Tuning a minibinder against a bacterial DUF309 protein

The target is a bacterial DUF309 domain-containing protein, possibly a single domain of it, with this sequence: MPYKGIFSPSHEQIAAACLKPLHPEAERGLRLYNQAKYFQAHEALENAWHAEQEPDRRLYQGILQAGIAFMHARNGYANGVFSMYARCRRWLAPWPDHCRTIDLGKLKSDLRVLVDSVTTLGPNHIQELDPNLFTKISRV

The starting design is a helical minibinder of 86 residues: MSRIQREIVEILERFLYDPEFTQEDAVREIVRRLREHGLSLEEAFELAEFVEDYFGREGYVKAKEAQEVFEILLVAYEYDLEARAR

Modelled complex:
Amino acid sequence: MPYKGIFSPSHEQIAAACLKPLHPEAERGLRLYNQAKYFQAHEALENAWHAEQEPDRRLYQGILQAGIAFMHARNGYANGVFSMYARCRRWLAPWPDHCRTIDLGKLKSDLRVLVDSVTTLGPNHIQELDPNLFTKISRV
Amino acid sequence: MSRIQREIVEILERFLYDPEFTQEDAVREIVRRLREHGLSLEEAFELAEFVEDYFGREGYVKAKEAQEVFEILLVAYEYDLEARAR
């Protein structure tokens, strides 16, 4: 279901969405993500994405794309890191730092640090990434 | 198509079909054009959807490569905009 235009839910939509509980598949997805099982995490988060309505579903899309960016970094695909970072930024940008018990502020910051590191190393040296960059999603 | 859309298509087609025109060349050229047109980062992201649609049409064997290059250059454009911020 393509979303046309800038993703800009109202402040009221954001506030209401962030008070809701995580979908059970998203709960499972975050546990898998924190085990660095990024592919399995993306499948669970994709299920959560398809189970919810706009704008709430884009929260899960953003998180699963963040996980894919980390997966590409682990697999040595610098272009995939940049491409997936660009995609997930769109979906994550309007959400506040805390939403549905997730520390999104930390996730956004950790993603940017990953991208900065790949940029600094250069695409041919991505195997030299600091393993500490592969952080966990924090709950609040 | 808008003027910026036509310019992007021309540069990406050159990337796809001119073996001497590198990914770095395409990134540099398009970032310059986005800057000249004064696009916000959000407006530039809307162009990524245009690129996906345009190059996804039948006849562009390497459509995924054009889309990926455009997404990569959005990261470069983000850094460029940040460097100019106060």

The binder meets the target mainly through its third and fourth helices. On helix 3, Glu42 and Glu46 lie against target Ile6 in the N-terminal loop, Phe45 covers target Ala86 and Arg89, and Glu49 pairs with target Arg90. On helix 4, Glu71, Glu78 and Glu82 form salt bridges with target arginines, Ile72 and Val75 rest on target Phe82, and Tyr79 reaches target Arg112, Asp116 and Thr119. From helix 2, Gln23 hydrogen-bonds to target Asn79.

Every structure and outcome here comes from computer prediction, with nothing measured in the laboratory. Each candidate makes one change to the binder and is compared with the running best, which it replaces only if it does better.

1. E71D, on helix 4, is predicted to improve binding. Aspartate keeps the glutamate's hydrogen bond to target Ser83 and salt bridge with target Arg87, while binder Val75 gains contact with target Tyr85. The shorter side chain may hold the same charge in place with less flexibility, or let the helix settle closer. This candidate becomes the running best.

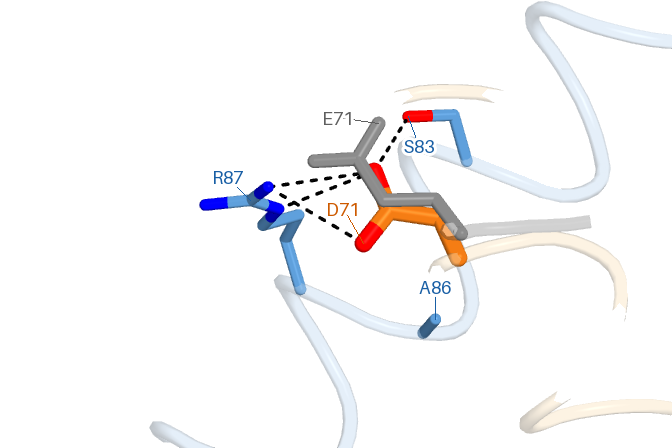
E71D beside target Ser83, Ala86 and Arg87, with the old side chain in gray, the new one in orange and the target's residues in blue. The close-ups each come from a single predicted structure, whose polar contacts are dashed; the text follows the consensus of the predictions, so the two can differ.

2. With E68K, also on helix 4, computed binding goes down sharply. Both glutamate and lysine hydrogen-bond to Tyr77 in a target loop, so the contacts do not explain the drop. One possibility is that a positive charge is unwelcome on a binder face that approaches so many target arginines.

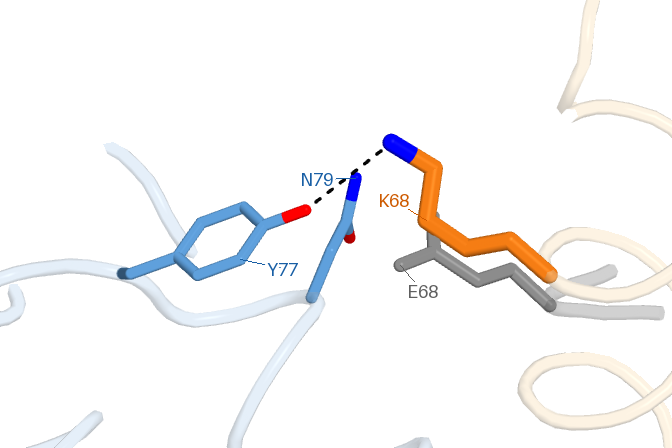
E68K with target Tyr77 and Asn79.

3. E52N is expected to reduce affinity greatly. Glu52, on helix 3, forms a salt bridge with target Arg87, and with asparagine there the model cannot place the binder reliably. Being shorter and neutral, asparagine presumably supplies neither the reach nor the charge for that pairing.

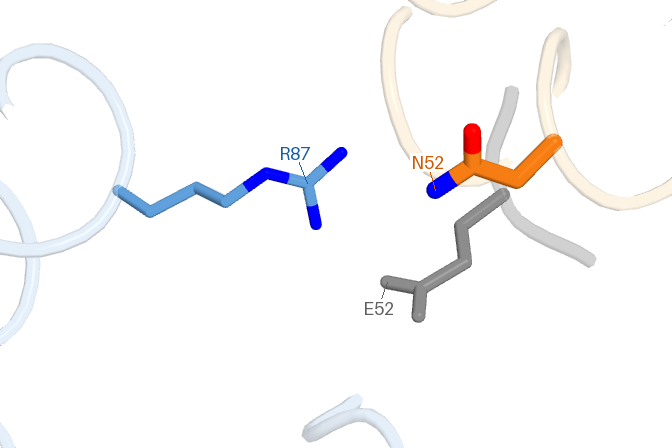
E52N with target Arg87.

4. L47G underperforms in silico by a wide margin. Leu47, on helix 3, has no lasting contact with the target, yet the glycine version leaves the complex uncertain. The cause may lie within the binder, since glycine removes a hydrophobic side chain and makes a helix more flexible.

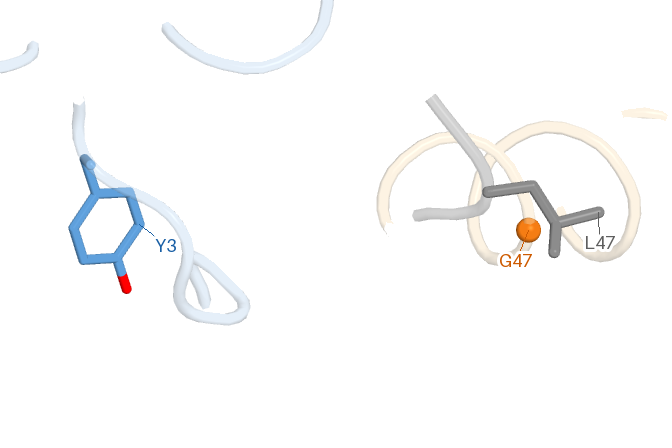
L47G with target Tyr3.

5. F50L makes the design much less likely to bind, by the model. Phe50, on helix 3, rests against target Tyr3, a contact that leucine does not maintain. Binder Asp71 also loses its packing against target Arg87, although binder Leu41 and Glu46 pick up target Arg89 and Gly5, respectively. The ring may help set how the helices sit, beyond anything it touches directly.

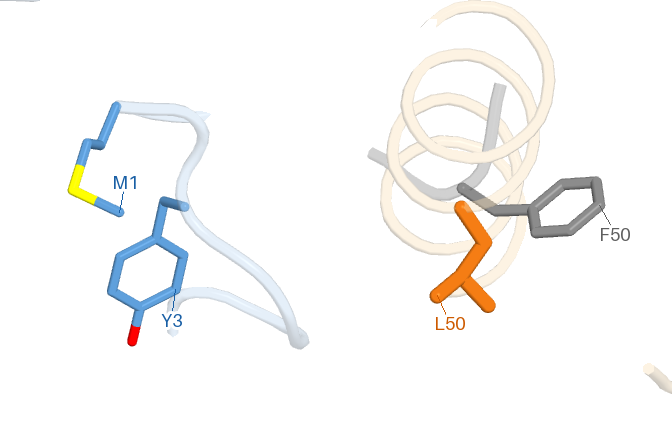
F50L with target Met1 and Tyr3.

6. M1I, in the loop at the binder's N-terminus, is predicted to impair binding severely. The methionine makes no consistent contact with the target, but isoleucine leaves the model unsure of the binding arrangement. The contacts offer no explanation, and it would be unsafe to infer an interface role from this result.

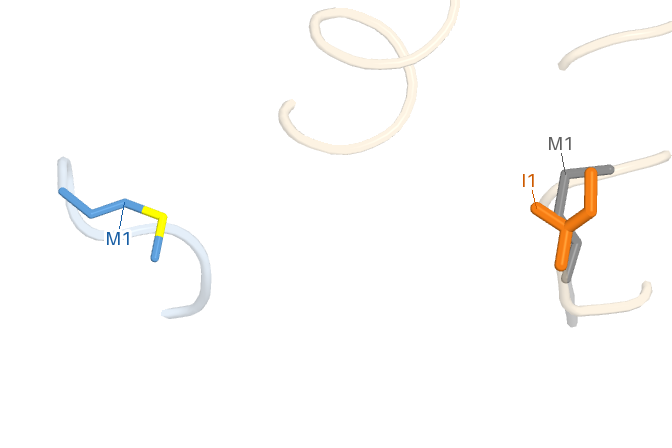
The binder's M1I with the target's own Met1.

7. Computed binding falls steeply with D71S. Serine still touches target Ser83, but the aspartate's hydrogen bond to it is gone, as is the salt bridge with target Arg87. The binder moves on the target, bringing its Glu42 against target Ile6 and its Glu46 against target Gly5. These additions apparently cannot make up for the missing carboxylate.

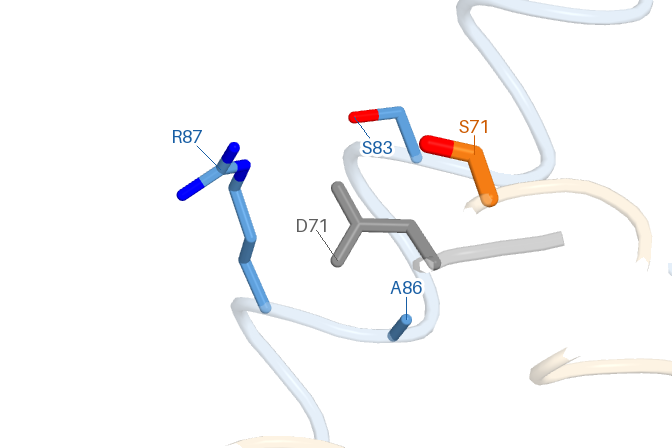
D71S with target Ser83, Ala86 and Arg87.

8. E78H is expected to reduce affinity substantially. Glu78, on helix 4, hydrogen-bonds to target Tyr85 and forms salt bridges with target Arg89 and Arg112. With histidine, no dependable model of the complex emerges. A mostly neutral ring is probably a poor substitute for a negative charge between arginines.

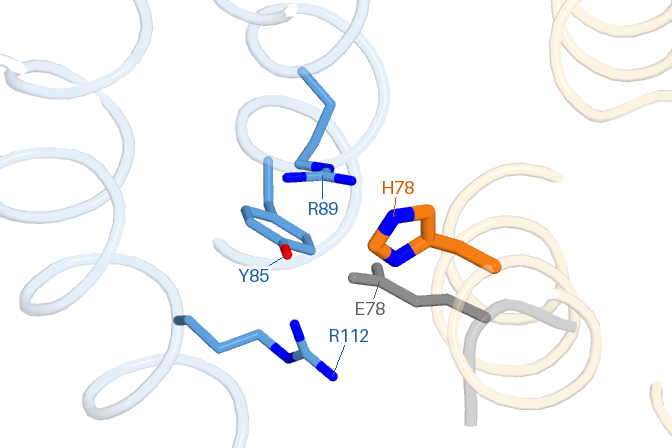
E78H with target Tyr85, Arg89 and Arg112.

9. D71N heavily underperforms the running best in silico. The aspartate engages target Ser83 and Arg87, whereas the asparagine version cannot be positioned with confidence. Asparagine is nearly the same size and can still hydrogen-bond, but it has no charge. Taken with the glutamate and serine results, this suggests that position 71 needs an acid.

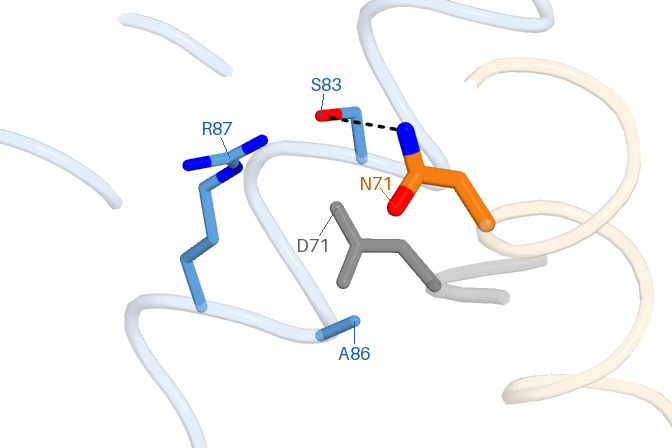
D71N with target Ser83, Ala86 and Arg87.

10. F45L, on helix 3, is predicted to impair binding. In the running best, the phenylalanine spreads across target Ala86, Arg89 and Arg90, while leucine reaches only Arg89. The smaller side chain seems to give up covered surface without offering the arginines anything in exchange.

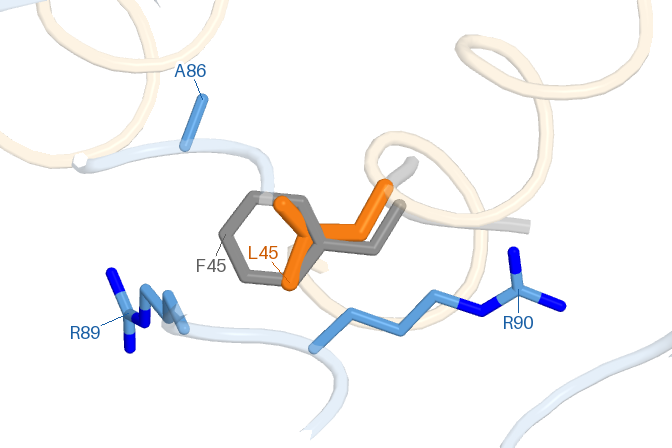
F45L with target Ala86, Arg89 and Arg90.

11. F45D is expected to enhance affinity greatly. Aspartate gives up the ring's contact with target Ala86, but forms a salt bridge with target Arg89 and stays against target Arg90. Binder Leu41 also gains contact with target Arg89, and binder Glu46 with target Gly5. Since leucine is also smaller than phenylalanine and fares worse, the likely benefit is the negative charge. The new running best carries E71D and F45D.

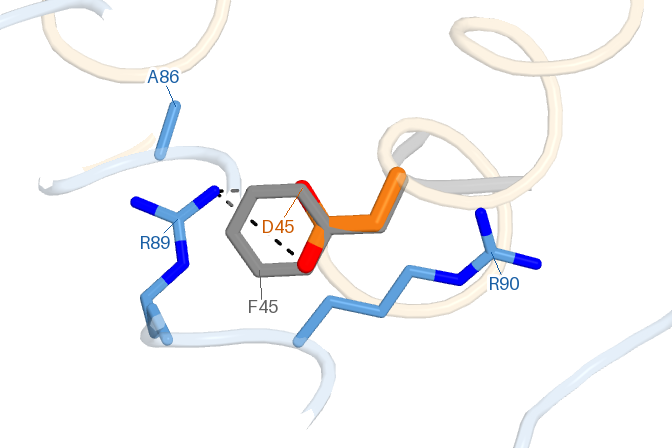
F45D with target Ala86, Arg89 and Arg90.

12. E68Q leaves computed binding about the same. In the running best, Glu68 only grazes target Asn79, and glutamine hydrogen-bonds to target Tyr77. Given the lysine result, this position appears able to do without a negative charge while tolerating a positive one poorly. Glu68 stays.

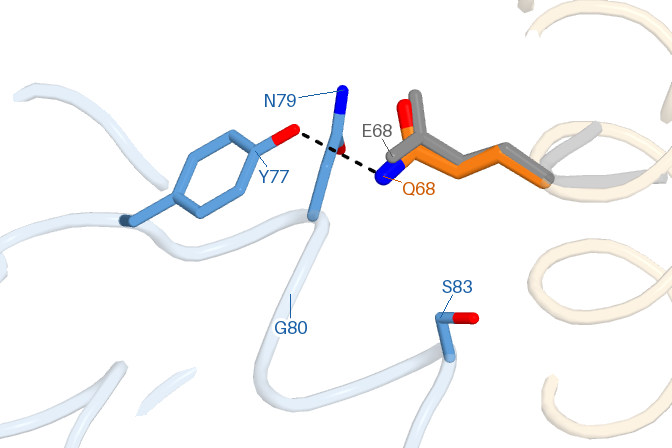
E68Q with target Tyr77, Asn79, Gly80 and Ser83.

13. With Y79R, on helix 4, the design is less likely to bind, by the model. The tyrosine lies against target Arg112 and Thr119 and hydrogen-bonds to target Asp116 and Thr119. Arginine makes a salt bridge with Asp116, but also brings its positive charge close to Arg112. That repulsion and the lost ring packing probably outweigh the new pairing.

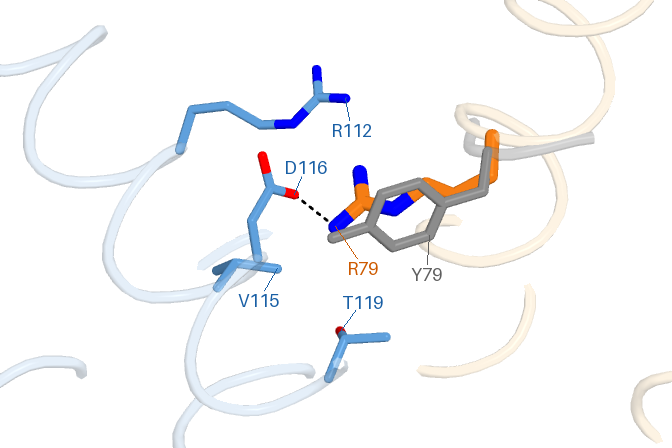
Y79R with target Arg112, Val115, Asp116 and Thr119.

14. L74G brings a large drop in computed binding. Leu74, on helix 4, only brushes target Ala86 and Arg89, but with glycine the binder's placement becomes unreliable. Such light contact seems too little to account for the loss. As at position 47, glycine may weaken the helix or its packing within the binder.

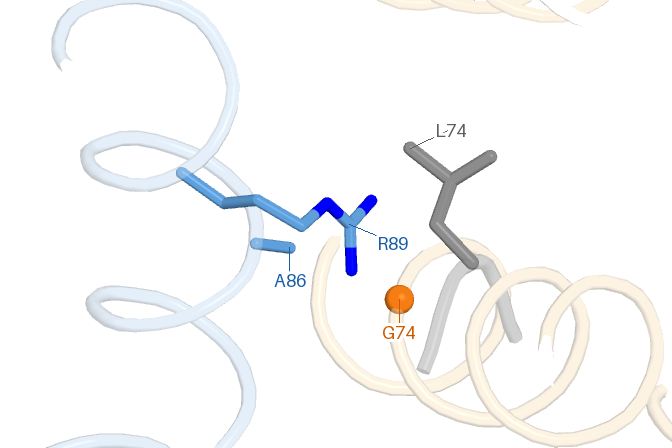
L74G, overlaid on the earlier design's pose, with target Ala86 and Arg89.

15. F50L, now in a design that carries Asp45, is again predicted to impair binding severely. This time neither phenylalanine nor leucine is in regular contact with the target, yet the binder sits differently and its Glu46 leaves target Gly5. Lost contact with target Tyr3 therefore cannot explain both results. A role for Phe50 in shaping the binder would fit both.

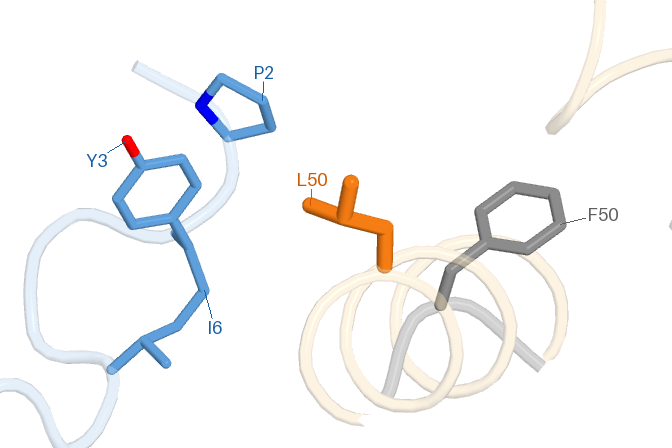
F50L with target Pro2, Tyr3 and Ile6.

16. Y79N strongly underperforms in silico. In place of the tyrosine's contacts with target Arg112, Asp116 and Thr119, the model finds no convincing arrangement of the complex. Asparagine can hydrogen-bond, but is probably too short to span this patch. Together with the arginine result, this points to the value of a broad, neutral ring with a polar tip.

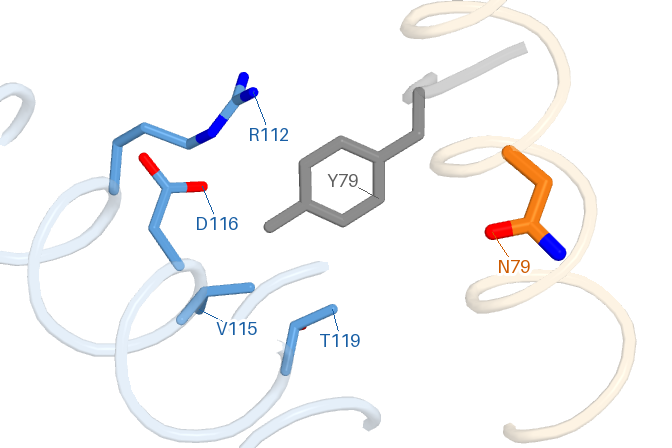
Y79N, overlaid on the earlier design's pose, with target Arg112, Val115, Asp116 and Thr119.

17. The model rates E78F as far less likely to bind. Phenylalanine cannot reproduce the glutamate's hydrogen bond to target Tyr85 or its salt bridges with target Arg89 and Arg112, and the resulting complex is poorly defined. Aromatic rings can stack against arginine, but both this candidate and the histidine one suggest that the site calls for a carboxylate.

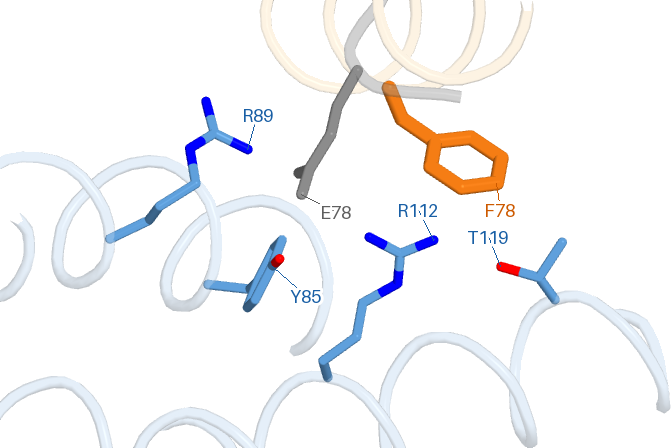
E78F, overlaid on the earlier design's pose, with target Tyr85, Arg89, Arg112 and Thr119.

18. E46W, on helix 3, is expected to cause a major loss of affinity. The glutamate fits against Gly5 and Ile6 in the target's N-terminal loop, while the tryptophan version has no trustworthy placement. The bulky ring may crowd that loop, and losing a negative charge near target Arg90 could also contribute.

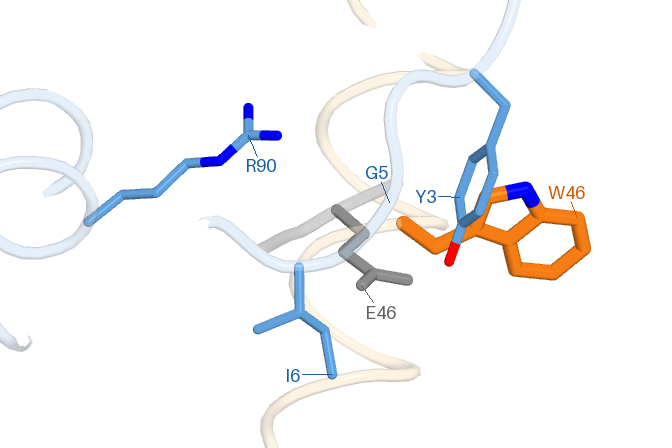
E46W, overlaid on the earlier design's pose, with target Tyr3, Gly5, Ile6 and Arg90.

19. L73A, on helix 4, outperforms the running best in silico. Neither leucine nor alanine holds a contact with the target, so the effect is presumably indirect. Binder Glu68 now rests against target Asn79, and binder Val75 gains contact with target Ala86. Alanine favors helices, and its small size may let helix 4 seat more snugly. The change is kept.

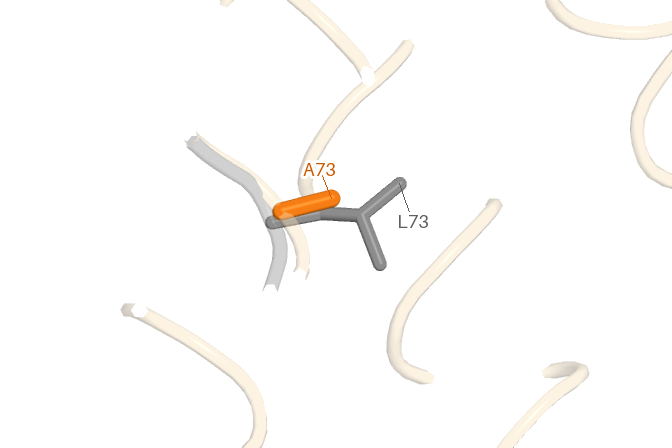
L73A, with no target residue near enough to be drawn.

The best design overall combines F45D, E71D and L73A. It is predicted to bind much better than the starting design, and its interface is modelled with confidence.

Its sequence is: MSRIQREIVEILERFLYDPEFTQEDAVREIVRRLREHGLSLEEADELAEFVEDYFGREGYVKAKEAQEVFDIALVAYEYDLEARAR

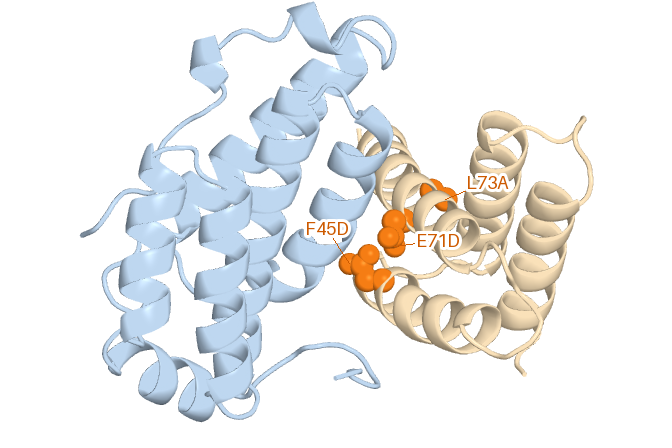
The whole final complex, with the target in pale blue, the binder in pale orange and the side chains that differ from the start as orange spheres.

Against this target, the predictions chiefly favor acidic side chains facing its helical arginines. On the binder, that means aspartate at 45 for target Arg89, glutamate at 52 for target Arg87, aspartate at 71 for target Ser83 and Arg87, and glutamate at 78 for target Tyr85, Arg89 and Arg112. In the final model, binder Glu49, Asp53 and Glu82 extend the pattern to target Arg90, Lys4 and Arg112, respectively, though these positions are untested.

Alongside the charges, the predictions favor tyrosine at binder position 79, against target Arg112 and Val115 and hydrogen-bonded to target Asp116. They also favor keeping binder Glu46 beside the target's N-terminal loop. Binder Val75, also untested, supplies a hydrophobic contact with target Phe82, Tyr85 and Ala86, and position 68 accepts either glutamate or glutamine. Among binder positions with little or no direct contact, the preferred residues are leucine at 47 and 74, phenylalanine at 50, alanine at 73 and, for no evident reason, methionine at 1.

By the same predictions, a binder should avoid neutral replacements for the acids at 52, 71 and 78, positive charge at 68 or 79, a short side chain at 79, a bulky ring at 46, and glycine in place of the helical leucines at 47 and 74.